# Fitting a minibinder to a helical surface of a DUF4116 protein

How does a small protein cover an oily surface without burying the polar groups around it unpaired? That is the problem posed by this site on a DUF4116 domain-containing protein from Streptobacillus moniliformis, where leucines, isoleucines and tyrosines lie among lysines and asparagines. All structures and effects described here come from calculation, with no experiment behind them.

Target sequence: MDWNNKELVLLEVKKNGWSLKYASDRLKDDKEIVLEAVKRYGGSLNYASNRLKDDEEIVLEAVKKYCWSLEYASDRLKDDEEIILEAVKKNGGSLKYASDRLKNDNNFLLELLELYNIKLYDLIAENI

Starting binder sequence: MPNYDKEDQVRFVGGRLVEALGLPELEAKFRRALEAGDLAELIRIFLAAYGEVDLETVKAAVKEFLARQ

Backbone model:
Amino acid sequence: MDWNNKELVLLEVKKNGWSLKYASDRLKDDKEIVLEAVKRYGGSLNYASNRLKDDEEIVLEAVKKYCWSLEYASDRLKDDEEIILEAVKKNGGSLKYASDRLKNDNNFLLELLELYNIKLYDLIAENI
Amino acid sequence: MPNYDKEDQVRFVGGRLVEALGLPELEAKFRRALEAGDLAELIRIFLAAYGEVDLETVKAAVKEFLARQ
Repeated sequence: MDWNNKELVLLEVKKNGWSLKYASDRLKDDKEIVLEAVKRYGGSLNYASNRLKDDEEIVLEAVKKYCWSLEYASDRLKDDEEIILEAVKKNGGSLKYASDRLKNDNNFLLELLELYNIKLYDLIAENI
Repeated sequence: MPNYDKEDQVRFVGGRLVEALGLPELEAKFRRALEAGDLAELIRIFLAAYGEVDLETVKAAVKEFLARQ
């Protein structure tokens, strides 16, 4: 397989997002390739270029698919409230990968708690 | 939705979730946060524990909290 051929690599990541690991450095920096890879498996963010680990669209999609991919995001995006909110929606444990600023921001933490409280009361109301 | 003190819920429900996990280091960490009044730490532990316990445990803890109000 020619891992520098965009058309071939695109077909392969559509089948298996993890295969981004074998792509050339050029294609690990290709937004179309990486976006398709993270849509299939959010953990593919690990193999993206540093530039694309700092791309808000790429990281948001990766975190929505697999909240633990937040570990691989740039430090700037680990300090982004929308990105962290989406990760924590999936699993609160992902908060450990947020910036120290957000992990210690009482107002932000109360916002996350409010989101969870709404979910808890909805779940309780549904179970008569 | 009932009106309640969110900090009291975190302390009570968080305690039940941490107890259900049965991890001594986490229990000690939660107890220290309670003693220090460290709300940020309590919320961080609550969110992490919520993701690890089964849903029925969470529901039972919340129902118990509400019954005590």

The 69-residue binder meets the site through its N-terminal loop and its first, third and fourth helices. Every substitution is in the binder, and every residue numbered 88 or higher belongs to the target. Each variant is made from, and compared with, the current lead, initially the starting design.

## Ala40Phe

Binder Ala40, in helix 3, only grazes target Lys103, Asn106 and Leu109. What happens with a phenyl ring here?

The substitution is computed to be unfavorable, and the starting design stays. No reliable binding arrangement emerges. Light contact need not mean spare room, and the ring may crowd this partly polar edge.

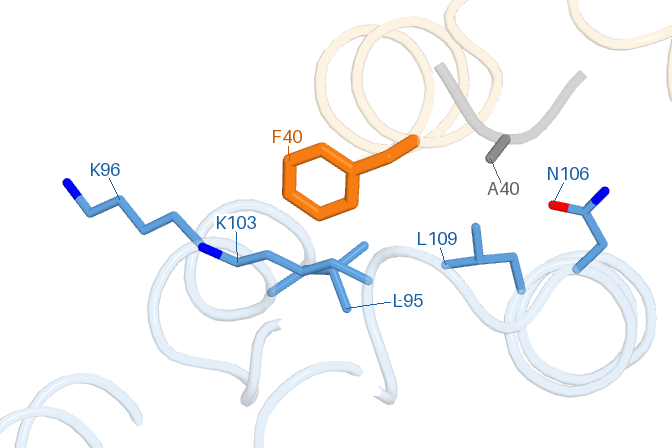
Ala40Phe near target Lys103, Asn106 and Leu109, with the old side chain gray, the new one orange and target residues blue. Dashes in these pictures mark polar contacts in a single prediction; the text goes by what most predictions agree on, which may be fewer bonds.

## Gly51Asp

Further along helix 3, Gly51 brushes target Asn91. How does a carboxylate fare in its place?

This variant is computed to be favorable and becomes the current lead. Asp51 rests against Asn91 and hydrogen-bonds to Tyr116 and the backbone of Gly92, although binder Tyr4 loses contact with Asn117. A short acceptor probably suits these nearby donors, which glycine has no side chain to reach.

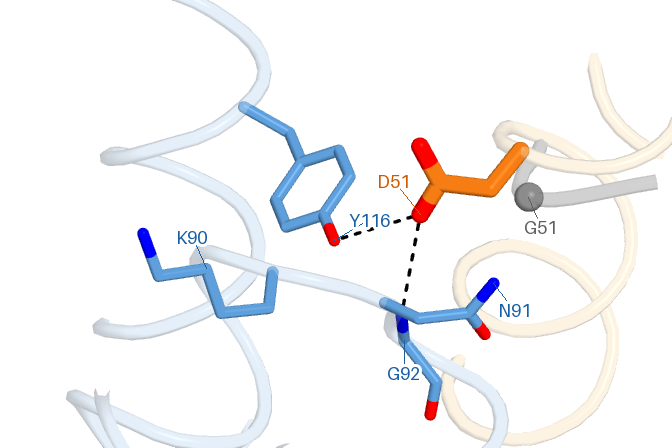
Gly51Asp beside target Asn91, Gly92 and Tyr116.

## Arg44Trp

Arg44, also in helix 3, lies against target Leu95 and Lys103 and hydrogen-bonds to Asn104 and the Lys103 backbone. Can tryptophan stand in?

The exchange is computed to be strongly unfavorable, leaving no dependable model of the complex. A rigid indole presumably cannot reproduce arginine's flexible stem and multiple donors.

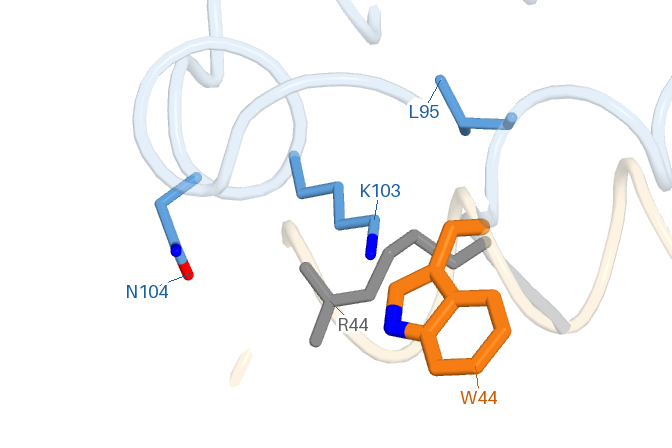
Arg44Trp with target Leu95, Lys103 and Asn104.

## Asp51Asn/Glu52His

Asp51 contacts target Asn91, Gly92 and Tyr116, while its neighbor Glu52 skims Asn91. What follows from replacing both acids?

Together the substitutions are computed to be unfavorable. Asn51 touches and hydrogen-bonds to Tyr116 but gives up the Gly92 bond, His52 finds no stable partner, and binder Leu55 and Lys59 leave Leu123. Losing negative charge near the target's lysines may matter, though the two effects cannot be separated.

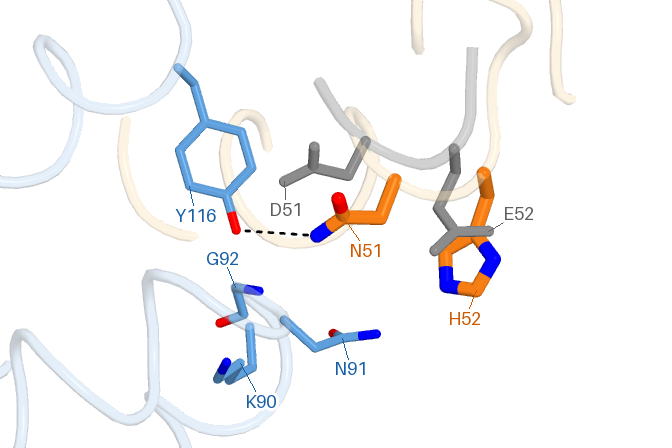
Asp51Asn/Glu52His near target Lys90, Asn91, Gly92 and Tyr116.

## Ala40Leu

In the current lead, Ala40 sits lightly against target Lys103, Asn104, Asn106 and Leu109. Does leucine behave differently from phenylalanine?

It is computed to be unfavorable too, this time by a wide margin, and its placement on the target is uncertain. Both results suggest that this position has little room for a bulky hydrophobe.

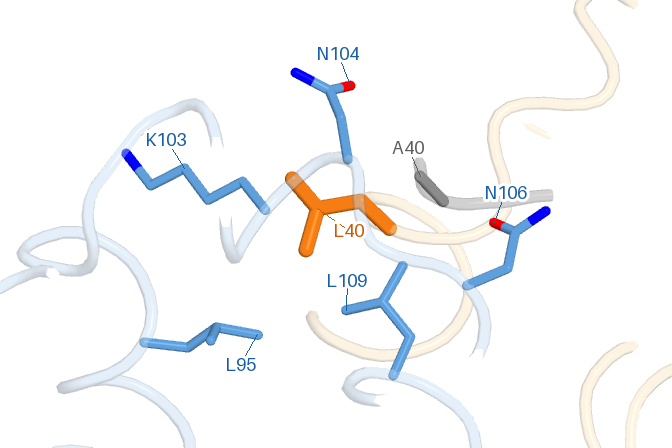
Ala40Leu among target Lys103, Asn104, Asn106 and Leu109.

## Leu47Tyr

Leu47, in helix 3, nestles against target Gly92, Leu112 and Tyr116. What does tyrosine do in this hollow?

Tyrosine is computed to be highly unfavorable, with no trustworthy bound structure. The ring may be too long, and its hydroxyl could be buried without a partner.

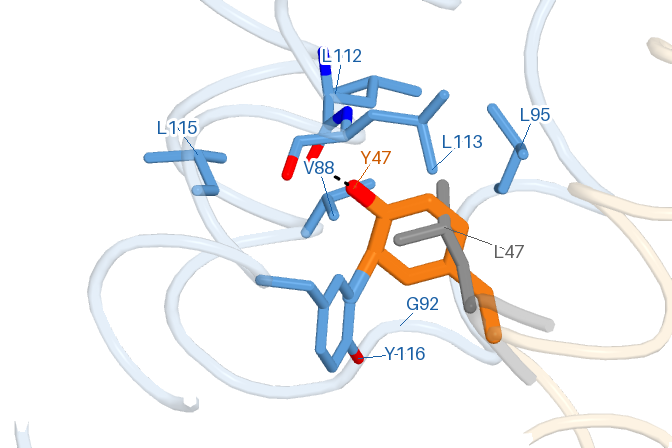
Leu47Tyr facing target Gly92, Leu112 and Tyr116.

## Leu47Phe

And what if the same leucine, against Gly92, Leu112 and Tyr116, becomes a ring with no hydroxyl?

This variant is computed to be unfavorable, though less severely, so leucine stays. Phe47 keeps those partners and adds Val88 and Leu113, while binder Leu39 reaches Leu110. Broader contact is evidently not enough. The hollow probably prefers leucine's shape, with tyrosine's hydroxyl adding a further cost.

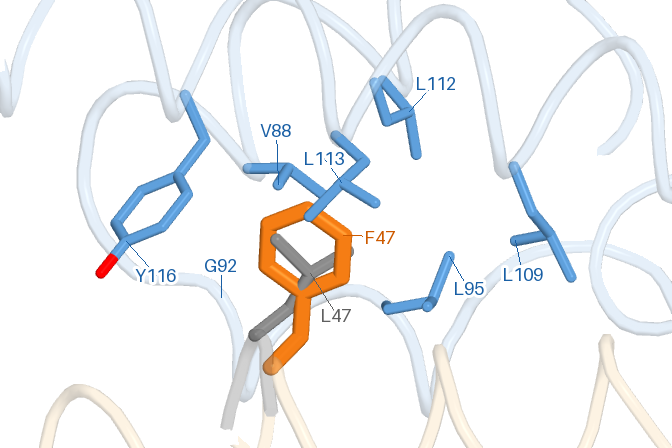
Leu47Phe among target Val88, Gly92, Leu112, Leu113 and Tyr116.

## Ile43Asp

Ile43, one helical turn earlier, covers target Leu109 and Leu110. How does aspartate compare?

The computed effect is very unfavorable, and the binder finds no well-defined position. A carboxylate against leucines would shed its water and gain no hydrogen bonds in return.

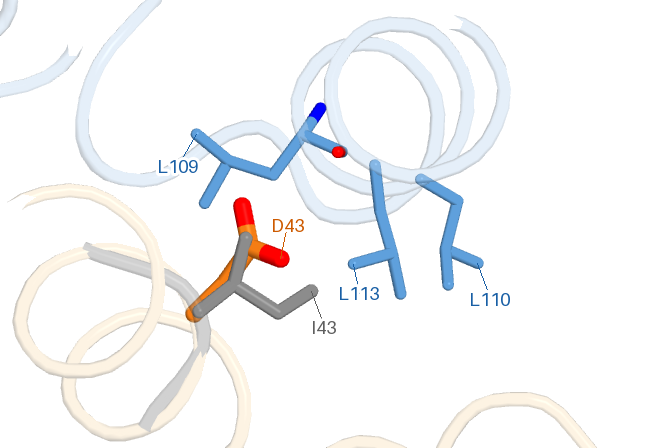
Ile43Asp, laid onto the earlier design's pose, by target Leu109, Leu110 and Leu113.

## Arg44Glu

Arg44 touches target Leu95 and Lys103, with hydrogen bonds to Asn104 and the Lys103 backbone. What comes of reversing its charge beside that lysine?

The reversal is computed to be unfavorable. Glu44 retains only the Leu95 contact and forms no salt bridge. Arginine's bond is to the lysine's backbone, where a carbonyl needs a donor, and glutamate cannot supply one.

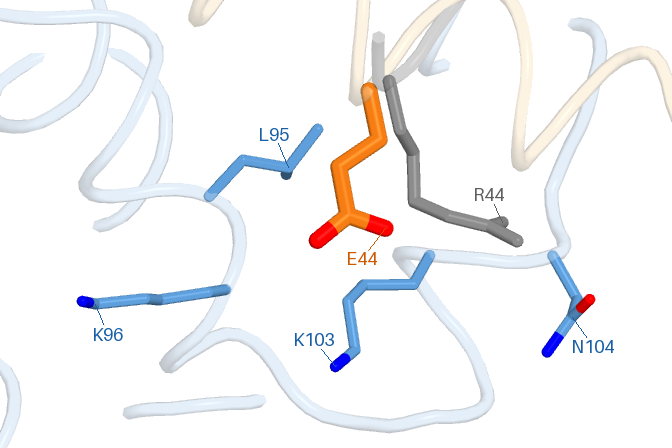
Arg44Glu near target Leu95, Lys96, Lys103 and Asn104.

## Lys6Pro/Gln9Trp

In helix 1, Lys6 forms a salt bridge with target Glu114, and Gln9 hydrogen-bonds to Asn117. What is the result of putting proline and tryptophan in their places?

The pair is computed to be strongly favorable, and both substitutions enter the current lead. Trp9 spreads over Leu113, Asn117 and Leu120, while Pro6 just brushes Leu110 and Leu113. Binder Met1 gains Ile118, and Tyr4 meets Asn117 and hydrogen-bonds to Glu114. Lost are the Asp51 bond to Tyr116 and the contacts of Arg44 with Leu95 and Lys59 with Leu123.

Covering leucines plausibly repays more than exposed polar pairs, which compete with water, and proline may be tolerated near the start of a helix. Neither substitution can be credited alone.

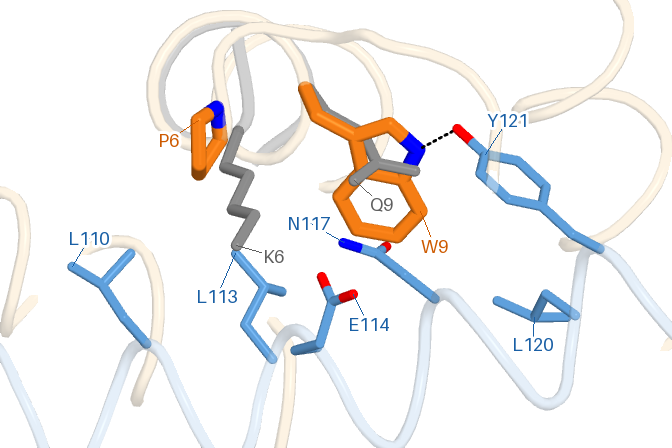
Lys6Pro/Gln9Trp by target Leu110, Leu113, Glu114, Asn117 and Leu120.

## Lys59Gln

Lys59, in helix 4, now leans on target Ile124. Does its replacement by glutamine matter?

It does: the variant is computed to be markedly unfavorable. Gln59 makes only glancing contact with Leu123 and Asn127. Lysine's longer hydrocarbon stem may be the useful part, although this modest change in contacts hardly explains so large an effect.

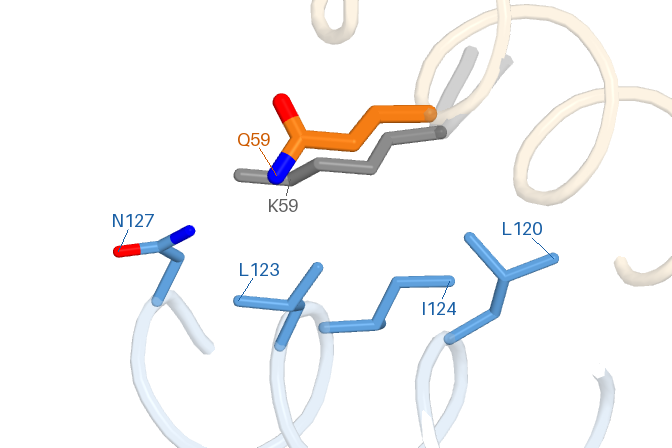
Lys59Gln near target Leu123, Ile124 and Asn127.

## Phe46Lys

Phe46, in helix 3, lies on target Leu113 and Tyr116. Can lysine's stem do that job?

Lysine is computed to be very unfavorable here, and the complex cannot be modelled with confidence. It likely removes a broad nonpolar face while bringing charge into a sheltered spot.

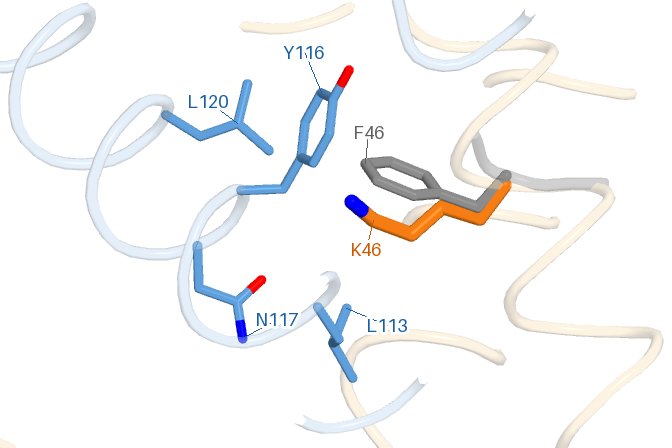
Phe46Lys against target Leu113 and Tyr116.

## Ala48Pro/Phe65Ala

Ala48, in helix 3, grazes target Gly92 and Gly93, whereas Phe65, in helix 4, has no lasting target contact. How does this double substitution fare?

It is computed to be unfavorable to a large degree. Pro48 presses on both glycines, and Ala65 remains out of contact. Asp51 regains its Tyr116 bond and binder Val58 and Lys59 meet Leu123, but Met1 leaves Ile118 and Tyr4 loses hydrogen bonds to Glu114 and Asn117. Proline could distort helix 3, or removing the phenyl ring could loosen the binder's own fold.

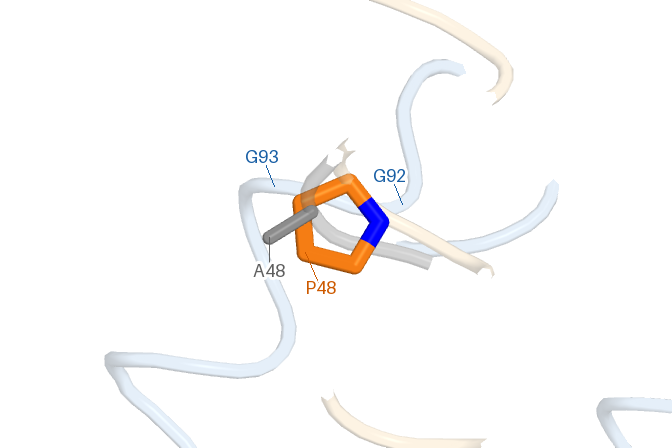
Ala48Pro next to target Gly92 and Gly93.

## Tyr50Arg

Tyr50, in helix 3, rests on target Tyr116 and Leu120. What does arginine offer instead?

The computed outcome is heavily unfavorable, with no convincing bound arrangement. Aromatic packing is probably lost, and the new charge may be repelled by nearby Lys119.

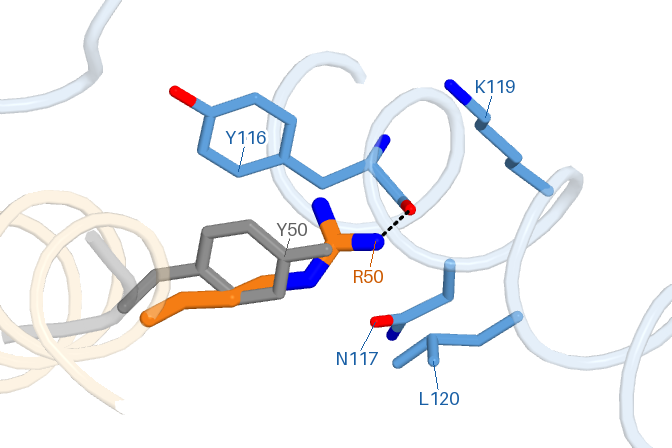
Tyr50Arg near target Tyr116, Lys119 and Leu120.

## Lys63Arg

Lys63, in helix 4, touches target Ile124. Does the target distinguish one basic residue from another?

The substitution is computed to be essentially neutral, and the current lead keeps lysine. Arg63 also lies on Ile124, suggesting that either long stem serves.

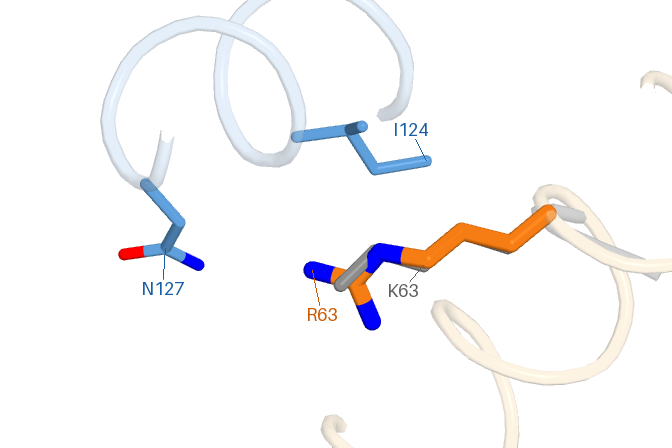
Lys63Arg beside target Ile124 and Asn127.

## Pro2Asp/Val58Asp

Pro2, in the N-terminal loop, sits on target Tyr121, and Val58, in helix 4, on Leu120. What do aspartates do at these positions?

This combination is computed to be strongly unfavorable. Asp2 scarcely reaches Tyr121, Asp58 has no consistent partner, and binder Leu39 leaves Leu110, although Arg44 recovers Leu95 and Asp51 its Tyr116 bond. Lost nonpolar packing is the likely cost, with each substitution's share unknown.

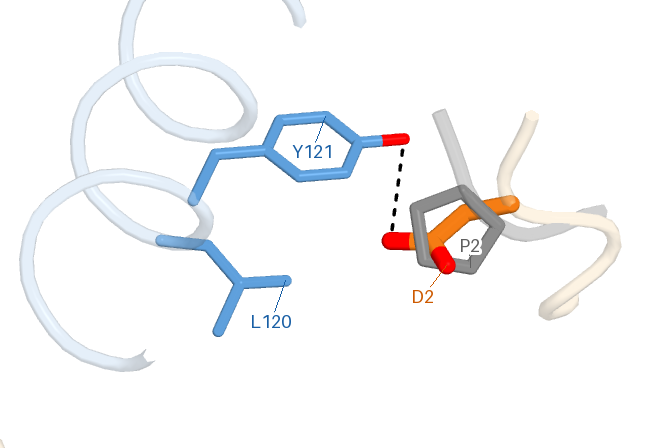
Pro2Asp near target Leu120 and Tyr121.

## Leu39Tyr/Arg44Gln

In helix 3, Leu39 contacts target Leu110. Arg44 lies against Lys103 and Leu109, still hydrogen-bonded to Asn104 and the Lys103 backbone. Can tyrosine and glutamine take over?

The variant is computed to be unfavorable by a large margin. Tyr39 stays on Leu110, and Gln44 touches Leu95 and Lys103, keeping the backbone bond but not the one to Asn104. Binder Lys59 gains Leu123, while Ile43 loses Leu110 and Tyr4 its Glu114 bond. Glutamine may lack arginine's reach, but Tyr39 could equally be displacing Ile43.

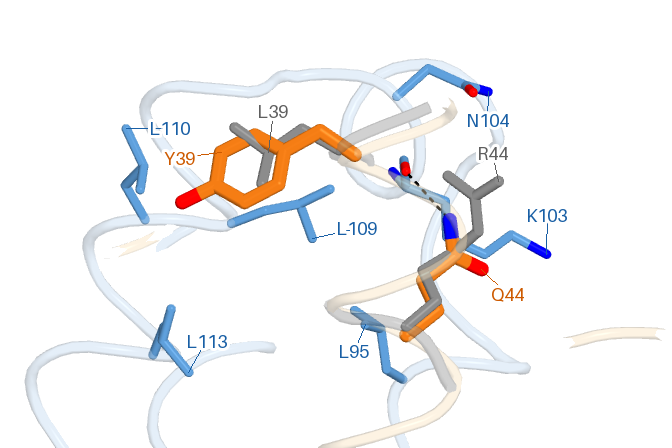
Leu39Tyr/Arg44Gln by target Leu95, Lys103, Asn104, Leu109 and Leu110.

## Leu66Asp

Leu66, near the end of helix 4, lies against target Tyr121. What happens when it becomes aspartate?

The substitution is computed to be favorable and joins the current lead. Asp66 keeps the Tyr121 contact and adds a hydrogen bond to it. Binder Lys59 regains Leu123, while Tyr4 loses its Glu114 bond. At this edge, a carboxylate can probably pair with the tyrosine hydroxyl and remain partly hydrated.

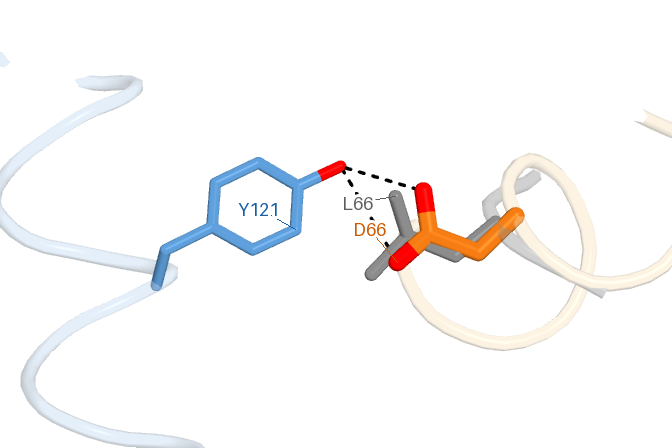
Leu66Asp beside target Tyr121.

## Tyr4Leu/Asp51Tyr

Tyr4, in the N-terminal loop, now rests on target Tyr121, and Asp51 on Asn91. How do leucine and tyrosine compare with them?

The pair is computed to be unfavorable and is not kept. Leu4 stays on Tyr121, and Tyr51 touches Lys90, Asn91 and Tyr116 and hydrogen-bonds to Lys119, while binder Leu47 loses a contact with Val88. The contacts alone do not explain the result. As with Asn51, lost negative charge may matter, but a second substitution again confounds the comparison.

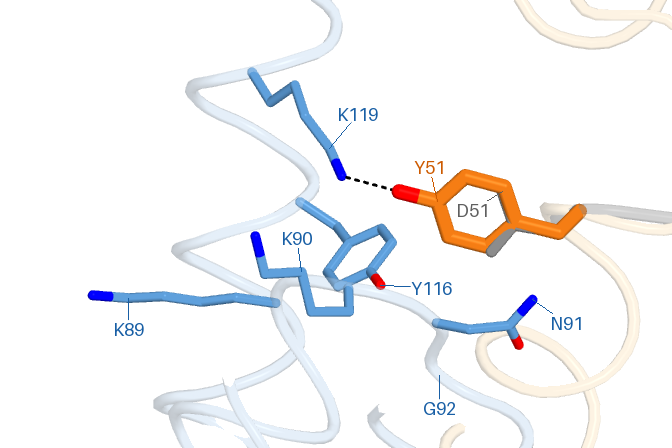
Asp51Tyr among target Lys90, Asn91, Tyr116 and Lys119.

## What the predictions favor

The best design carries Lys6Pro/Gln9Trp/Gly51Asp/Leu66Asp. It is computed to be far more favorable than the start, with a confidently predicted interface.

Final binder sequence: MPNYDPEDWVRFVGGRLVEALGLPELEAKFRRALEAGDLAELIRIFLAAYDEVDLETVKAAVKEFDARQ

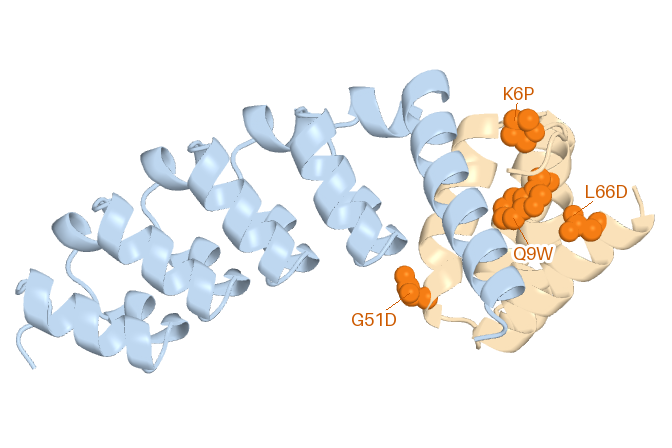
The whole final complex, with the target pale blue, the binder pale orange and side chains that differ from the start as orange spheres.

What, then, does this target want? The predictions favor nonpolar cover for its stretch from Leu109 to Ile124. Binder Ile43 and Leu47 supply aliphatic shapes, while Phe46 and Tyr50 supply rings around target Tyr116. Trp9, favored together with Pro6, extends the cover across Leu113 and Leu120. Along helix 4, Val58 and the stems of Lys59 and Lys63 meet Leu120, Leu123 and Ile124, with arginine an equal alternative at 63.

At the rim, the models favor polar groups with particular partners: Arg44 as a long donor to Asn104 and the Lys103 backbone, Asp66 as an acceptor for Tyr121, and Asp51 beside Asn91, although its initial hydrogen bonds do not persist in the final model.

The predictions argue against bulk at 40, rings at 47, glutamine at 59, any of the tested replacements for Arg44, and charge at 43, 46 or 50. Acidic side chains are favored at the interface's edge, where polar partners and water are within reach, and disfavored against its leucines.